# Side-chain preferences of a minibinder against a nuclear transport factor 2 family protein

The surface covered by the binder consisted mainly of strands and adjoining loops, with aromatic and aliphatic side chains lying among charged ones. It belonged to a nuclear transport factor 2 family protein from Actinomycetes, and the binder was a 66-residue minibinder. All structures and binding outcomes were computed, and none was tested experimentally.

Target sequence: MTDVPVEALEERRRRALLSGDAAELARLMDEDCVYIHSSGFIDSGRNMIDKIERGDVRYHRLDFADESVHHLPTTTVFVYRQIADMELKGLPHGSDTLCSAVWATDAAGGARLISFHSAFMERAA

Starting binder sequence: MDELKIYAVESPQVPRTGIIIHFGGKAYLFAYDEDTKKEYKAEYDVEEDDLPEFFADLDIRPKQLN

The predicted pose of the binder on its target:
Amino acid sequence: MTDVPVEALEERRRRALLSGDAAELARLMDEDCVYIHSSGFIDSGRNMIDKIERGDVRYHRLDFADESVHHLPTTTVFVYRQIADMELKGLPHGSDTLCSAVWATDAAGGARLISFHSAFMERAA
Amino acid sequence: MDELKIYAVESPQVPRTGIIIHFGGKAYLFAYDEDTKKEYKAEYDVEEDDLPEFFADLDIRPKQLN
Repeated sequence: MTDVPVEALEERRRRALLSGDAAELARLMDEDCVYIHSSGFIDSGRNMIDKIERGDVRYHRLDFADESVHHLPTTTVFVYRQIADMELKGLPHGSDTLCSAVWATDAAGGARLISFHSAFMERAA
Repeated sequence: MDELKIYAVESPQVPRTGIIIHFGGKAYLFAYDEDTKKEYKAEYDVEEDDLPEFFADLDIRPKQLN
């Protein structure tokens, strides 16, 4: 089993979010990805991609920091802090979240994002 | 028949206060951002059944006032 190249995959995802590139996101995200927003609302990967495509979520700054990578036989978990400036349905918004992203490989060695979860950085543990 | 509903809105990540008025398949936003001193008003097409997702999409904690 080879490790998922999660750093490269996450850089692709970060750039796709910044550019609103829904087609690239569709190559990276499973359409049934469980996407949990910091509000607790759960989107599918398809619904999240659709929101990006129609402009309901637009990123103007998206920085990843404090990254850690946890490899398992067919999955890799990427944990990081996300600092963003964005628009939500046209309203300016900023966020600072602790995020986890779960990538899974198939037998052909391809990888897809299958789960994403963000939480507000309201208090230090 | 659609009923007029008024929600107080708060965002956990930004110091923004305001209201949303929902009536006739539309949501009307009136908000003020304390940090930037800017007012926002916007109109959205939103059916009542879609309001929970709509509030989540704006990162808003609604409180119904009426």

Initially, the binder's 12–14 loop lay against target H93 and F120, its strands met the target's K89–P92 segment, and its helix faced target F41, K51 and K89. Each variant was compared with its parent, the leading design at that point.

## The strand face and helix

Under R16A, Y40S and E53D together, the predicted affinity fell sharply. In the parent, R16 had hydrogen-bonded to the backbone of target P92, Y40 had rested against that proline, and E53 had formed a salt bridge with target K51. The variant could not be placed reliably, and the loss could not be assigned to any one shortened side chain.

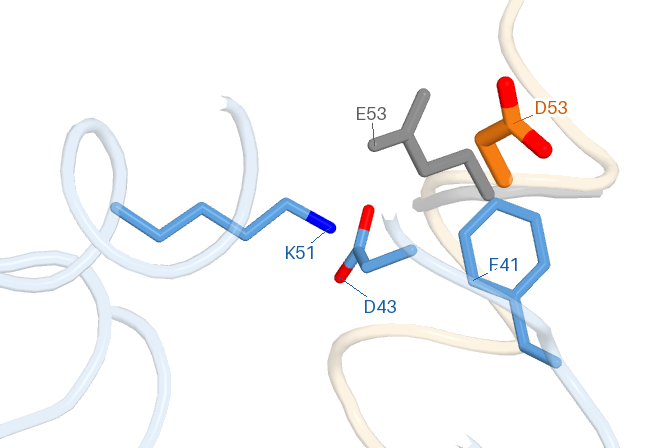
E53D, overlaid on the parent's pose near target F41, D43 and K51, with the old side chain gray, the new one orange and target residues blue. Here and below, any dashes link polar atoms that lie close in one sampled model; the discussion ignores those that don't recur across predictions.

A single mutation, F54Q, was made in the helix, and the outcome was a large decline in predicted binding. F54 had lain against target K89, whereas the glutamine variant had no dependable binding mode. The ring may have offered a nonpolar surface for the lysine's hydrocarbon stem, or supported the binder's own fold.

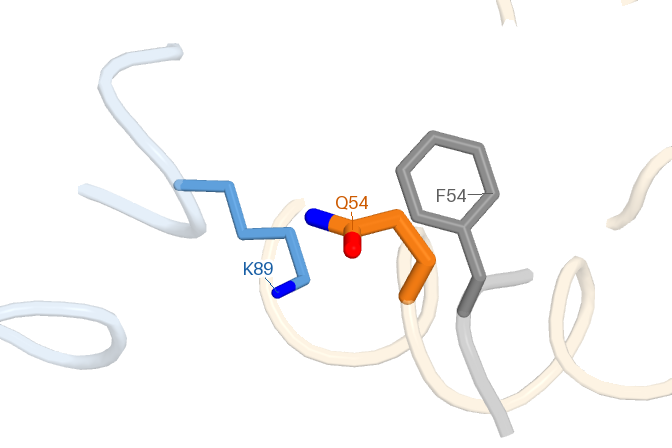
F54Q, overlaid on the parent's pose beside target K89.

## Around target H93 and F120

The variant carrying S11W and P12F was predicted to be highly beneficial. S11 had made no lasting contact, while W11 grazed target L91 and H93. F12 kept the proline's contact with target F120 and added S39, although binder L58 lost target L91. Greater aromatic coverage plausibly explained the gain, but the mutations were not tested separately. Both were carried forward.

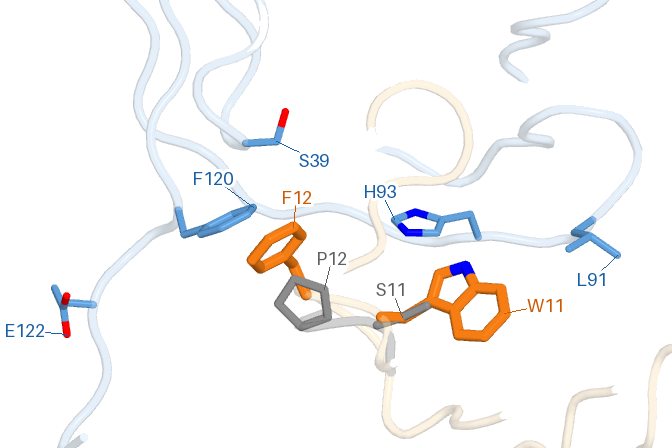
S11W and P12F near target S39, L91, H93 and F120.

Once D59Y was introduced, the modelled interaction strengthened. The aspartate had hydrogen-bonded to target H93. Tyrosine gave up that bond but lay against target M86, L88, H93 and F120, a largely nonpolar patch that probably suited a ring better than a carboxylate. Binder W11 also settled against H93, while F12 and Q13 gained hydrogen bonds to target H93 and M121, respectively. This variant became the parent.

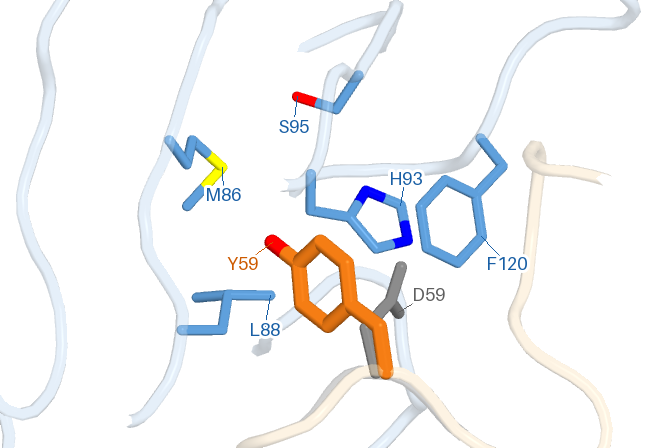
D59Y among target M86, L88, H93 and F120.

Modelling F12I, Q13I and Y40M together suggested much poorer binding. I12 still touched target F120 but lost the backbone hydrogen bond to H93. I13, lacking an amide side chain, lost the bonds to the target backbone at D96 and M121, though its own backbone bonded to R123. M40 retained target P92 but not L91. The damage could have arisen at several sites.

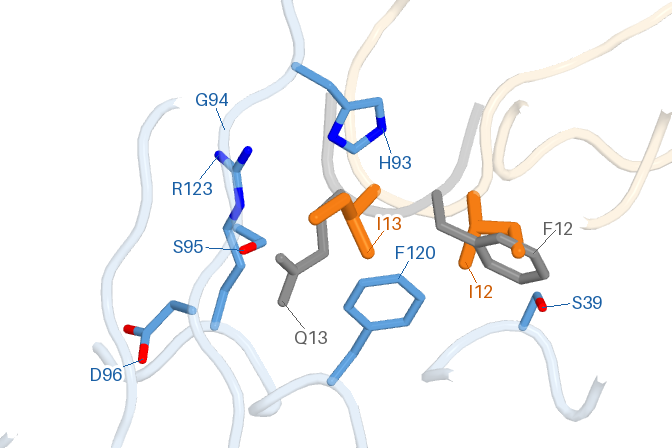
F12I and Q13I near target H93, D96, F120 and R123.

## The target's P92 loop and neighbouring strands

Under R16K, the predicted affinity dropped steeply. Both arginine and lysine hydrogen-bonded to the backbone of target P92, so the contacts did not explain the result. Positive charge alone was evidently insufficient; the reach or flat shape of the guanidinium group may have mattered.

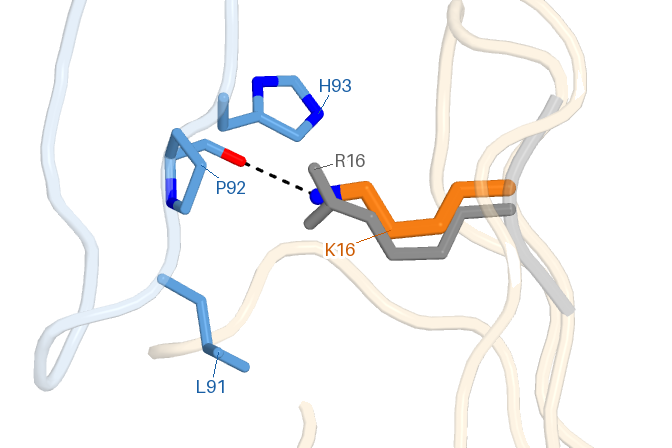
R16K beside target L91, P92 and H93.

The binder next received Q13F, D57F and Y59K, and the computed outcome was a severe decline. These mutations removed the amide that bonded to the target backbone, the carboxylate that paired with target K51 and K89, and the ring covering the M86/L88 patch. No credible complex emerged, leaving their separate effects unknown.

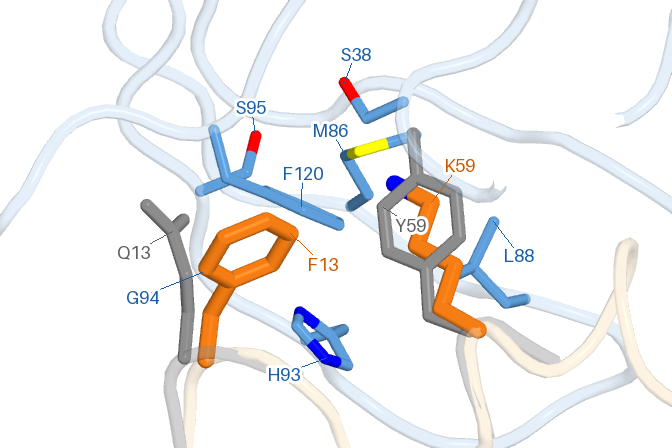
Q13F and Y59K, overlaid on the parent's pose near target M86, L88, H93 and F120.

The combination of Q13N and E53A was judged strongly detrimental to predicted binding. N13 still touched target F120 but no longer bonded to D96 or M121, perhaps because it was too short. A53 lost both the contact with target F41 and the salt bridge to K51. New contacts from binder Y59 to target H37 and S39 did not compensate.

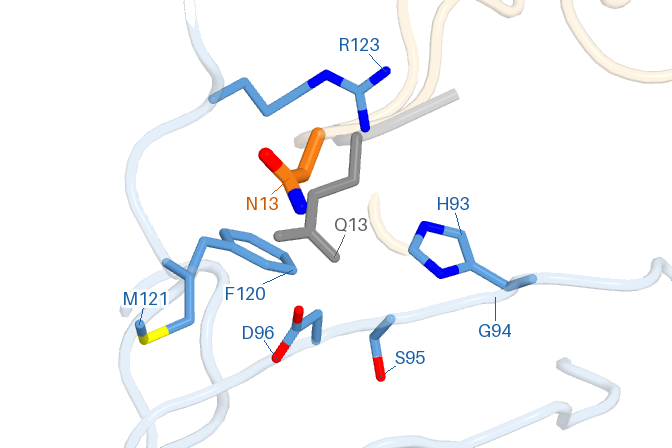
Q13N near target D96, F120, M121 and R123.

Once W11F, F12A and Q13N were introduced, the modelled interaction weakened greatly. F11 kept target L91 but lost H93, and N13 again missed the glutamine's hydrogen bonds. A12 preserved the backbone bond to target H93 and the contact with F120, albeit with far less side-chain surface. Shrinking these adjacent residues probably loosened the fit.

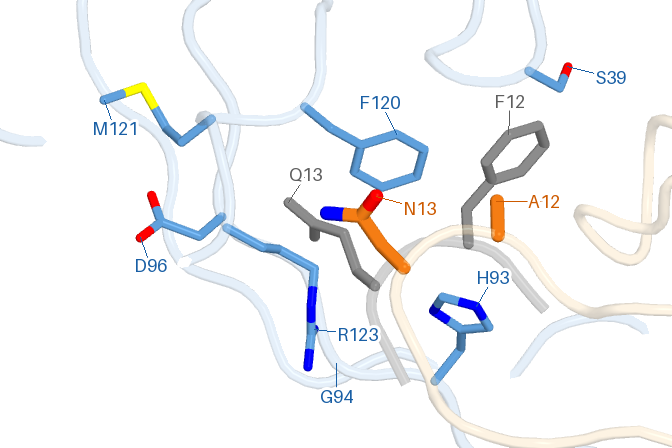
F12A and Q13N near target H93, D96, F120 and M121.

Predictions for F12M, F54Y and Y59A together pointed to much poorer binding. M12 touched target S39 and F120 but lost the bond to H93, while Y54 preserved the contact with K89. A59 retained only target H93, uncovering M86 and L88. That loss was consistent with the earlier benefit of tyrosine, although it was not isolated here.

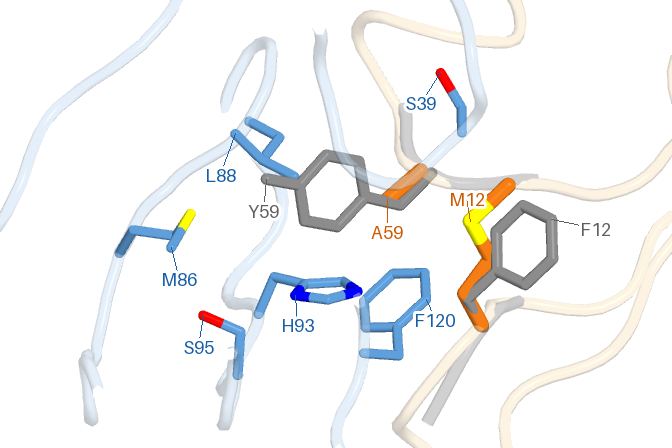
F12M and Y59A near target M86, L88, H93 and F120.

## Nonpolar contacts at target L91 and F120

Under L29N, the computed affinity moved far downward. Leucine had rested against target L91, which asparagine scarcely reached, and binder D57 lost its salt bridge to target K89. A polar amide was presumably a poor partner for the target's leucine, despite a new hydrogen bond between the backbone of binder A56 and target S39.

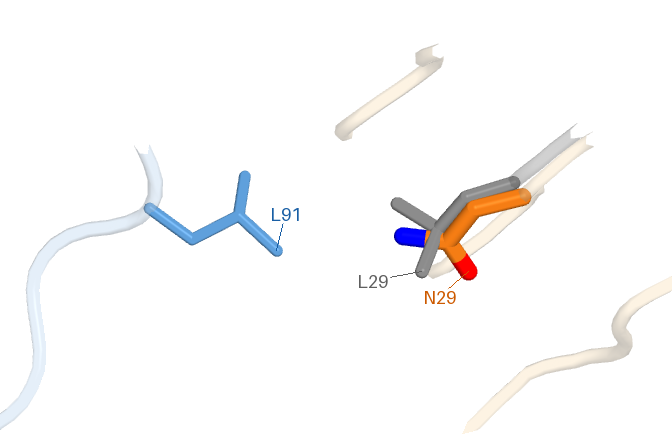
L29N beside target L91.

F12I was then made alone, and the outcome was a decline in predicted binding. Isoleucine kept both the backbone bond to target H93 and the contact with F120, so the contacts offered no explanation, though a ring may have fitted F120 better. The decline was milder than with Q13I and Y40M also present, suggesting that one or both had added to the earlier loss.

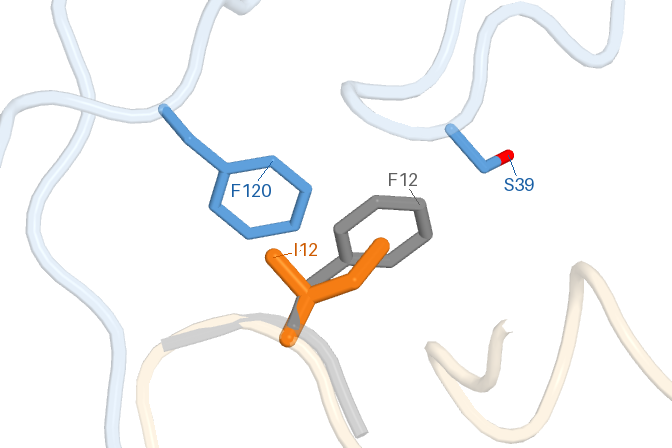
F12I near target S39 and F120.

## The helix against target K51 and K89

The L58K variant was predicted to be severely detrimental. L58 had contacted target K89, and with lysine in its place the binder found no convincing position on the target. Repulsion between the lysines, or the loss of nonpolar packing within the binder, could have been responsible.

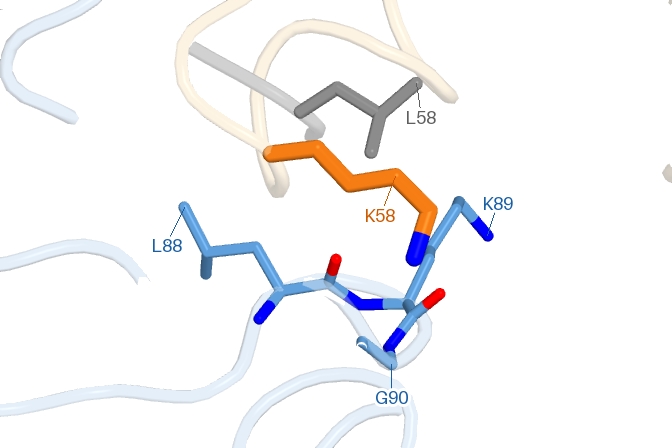
L58K, overlaid on the parent's pose near target L88, K89 and G90.

Once Y44W, E53L and D57T were introduced, the modelled interaction became much weaker. W44 preserved the hydrogen bond to the backbone of target K89 and additionally reached L91. L53 kept target F41 and T57 hydrogen-bonded to K51, but the salt bridges to K51 and K89 disappeared. Their loss may have outweighed the removal of like charges near target D43.

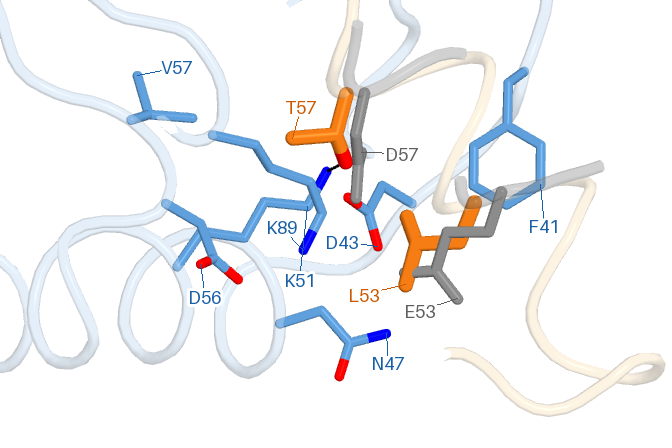
E53L and D57T near target F41, D43, K51 and K89.

## Beside the target's L91–D96 segment

Modelling A8E, V14I and A42K together suggested better binding. Position 8 had no persistent target contact before or after, and I14 touched target H93 as valine had. K42 reached target L91, presumably through its hydrocarbon stem, where alanine had not. Slightly fuller packing was a possible explanation, but no mutation could be credited individually. All three entered the parent.

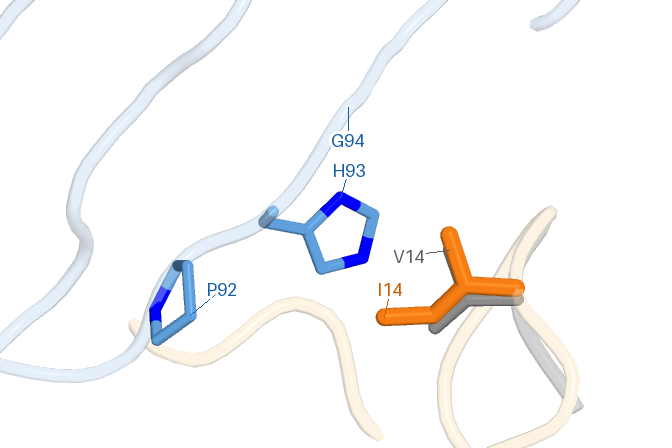
V14I beside target P92, H93 and G94.

Under Q13I and E53D, the predicted affinity fell heavily. I13 kept target F120 but lost the hydrogen bond to the D96 backbone. D53 retained the charge of glutamate yet held neither target F41 nor K51, suggesting that length mattered. Binder W11 and Y59 also lost target H93 and F120, respectively, and the parent was retained.

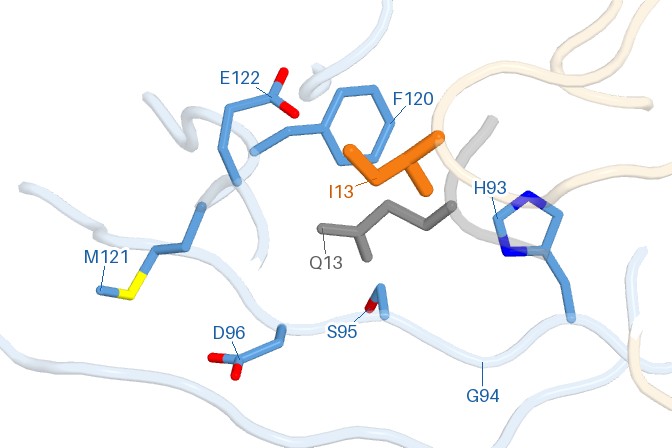
Q13I near target H93, D96 and F120.

## What the target favored

The best design carried A8E, S11W, P12F, V14I, A42K and D59Y. It was predicted to bind far better than the starting design, with a confidently modelled interface.

Final binder sequence: MDELKIYEVEWFQIPRTGIIIHFGGKAYLFAYDEDTKKEYKKEYDVEEDDLPEFFADLYIRPKQLN

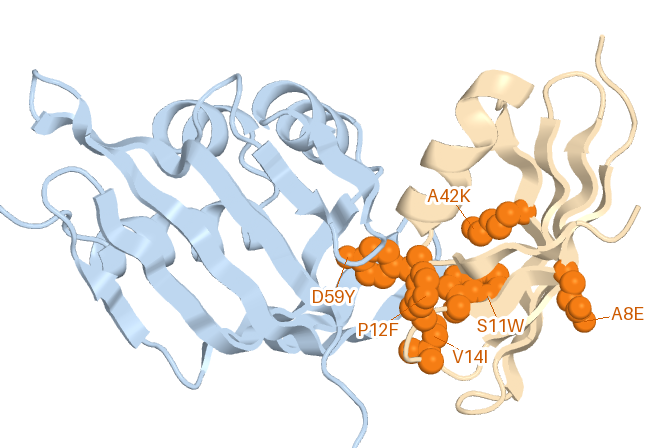
The final complex, with the target pale blue, the binder pale orange and side chains differing from the start as orange spheres.

The predictions favored aromatic coverage around target H93 and F120, supplied by binder W11, F12 and Y59, with Y59 extending to target M86 and L88. Single mutations supported tyrosine at 59, phenylalanine at 12 and 54, leucine at 29 and 58, and arginine at 16 for the bond to target P92.

Evidence from combined mutations was less direct. It favored keeping binder Q13, whose amide reached the target's D96 backbone, and acidic E53 and D57 facing target K51. Binder Y40 and Y44 remained against the target's K89–P92 segment, while I14 and K42 arrived as part of a beneficial set.

The changes to avoid, on these predictions, were polar or charged replacements for the nonpolar residues facing target K89 and L91, removal of the aromatic rings, and seemingly conservative swaps such as R16K or, less certainly, Q13N and E53D.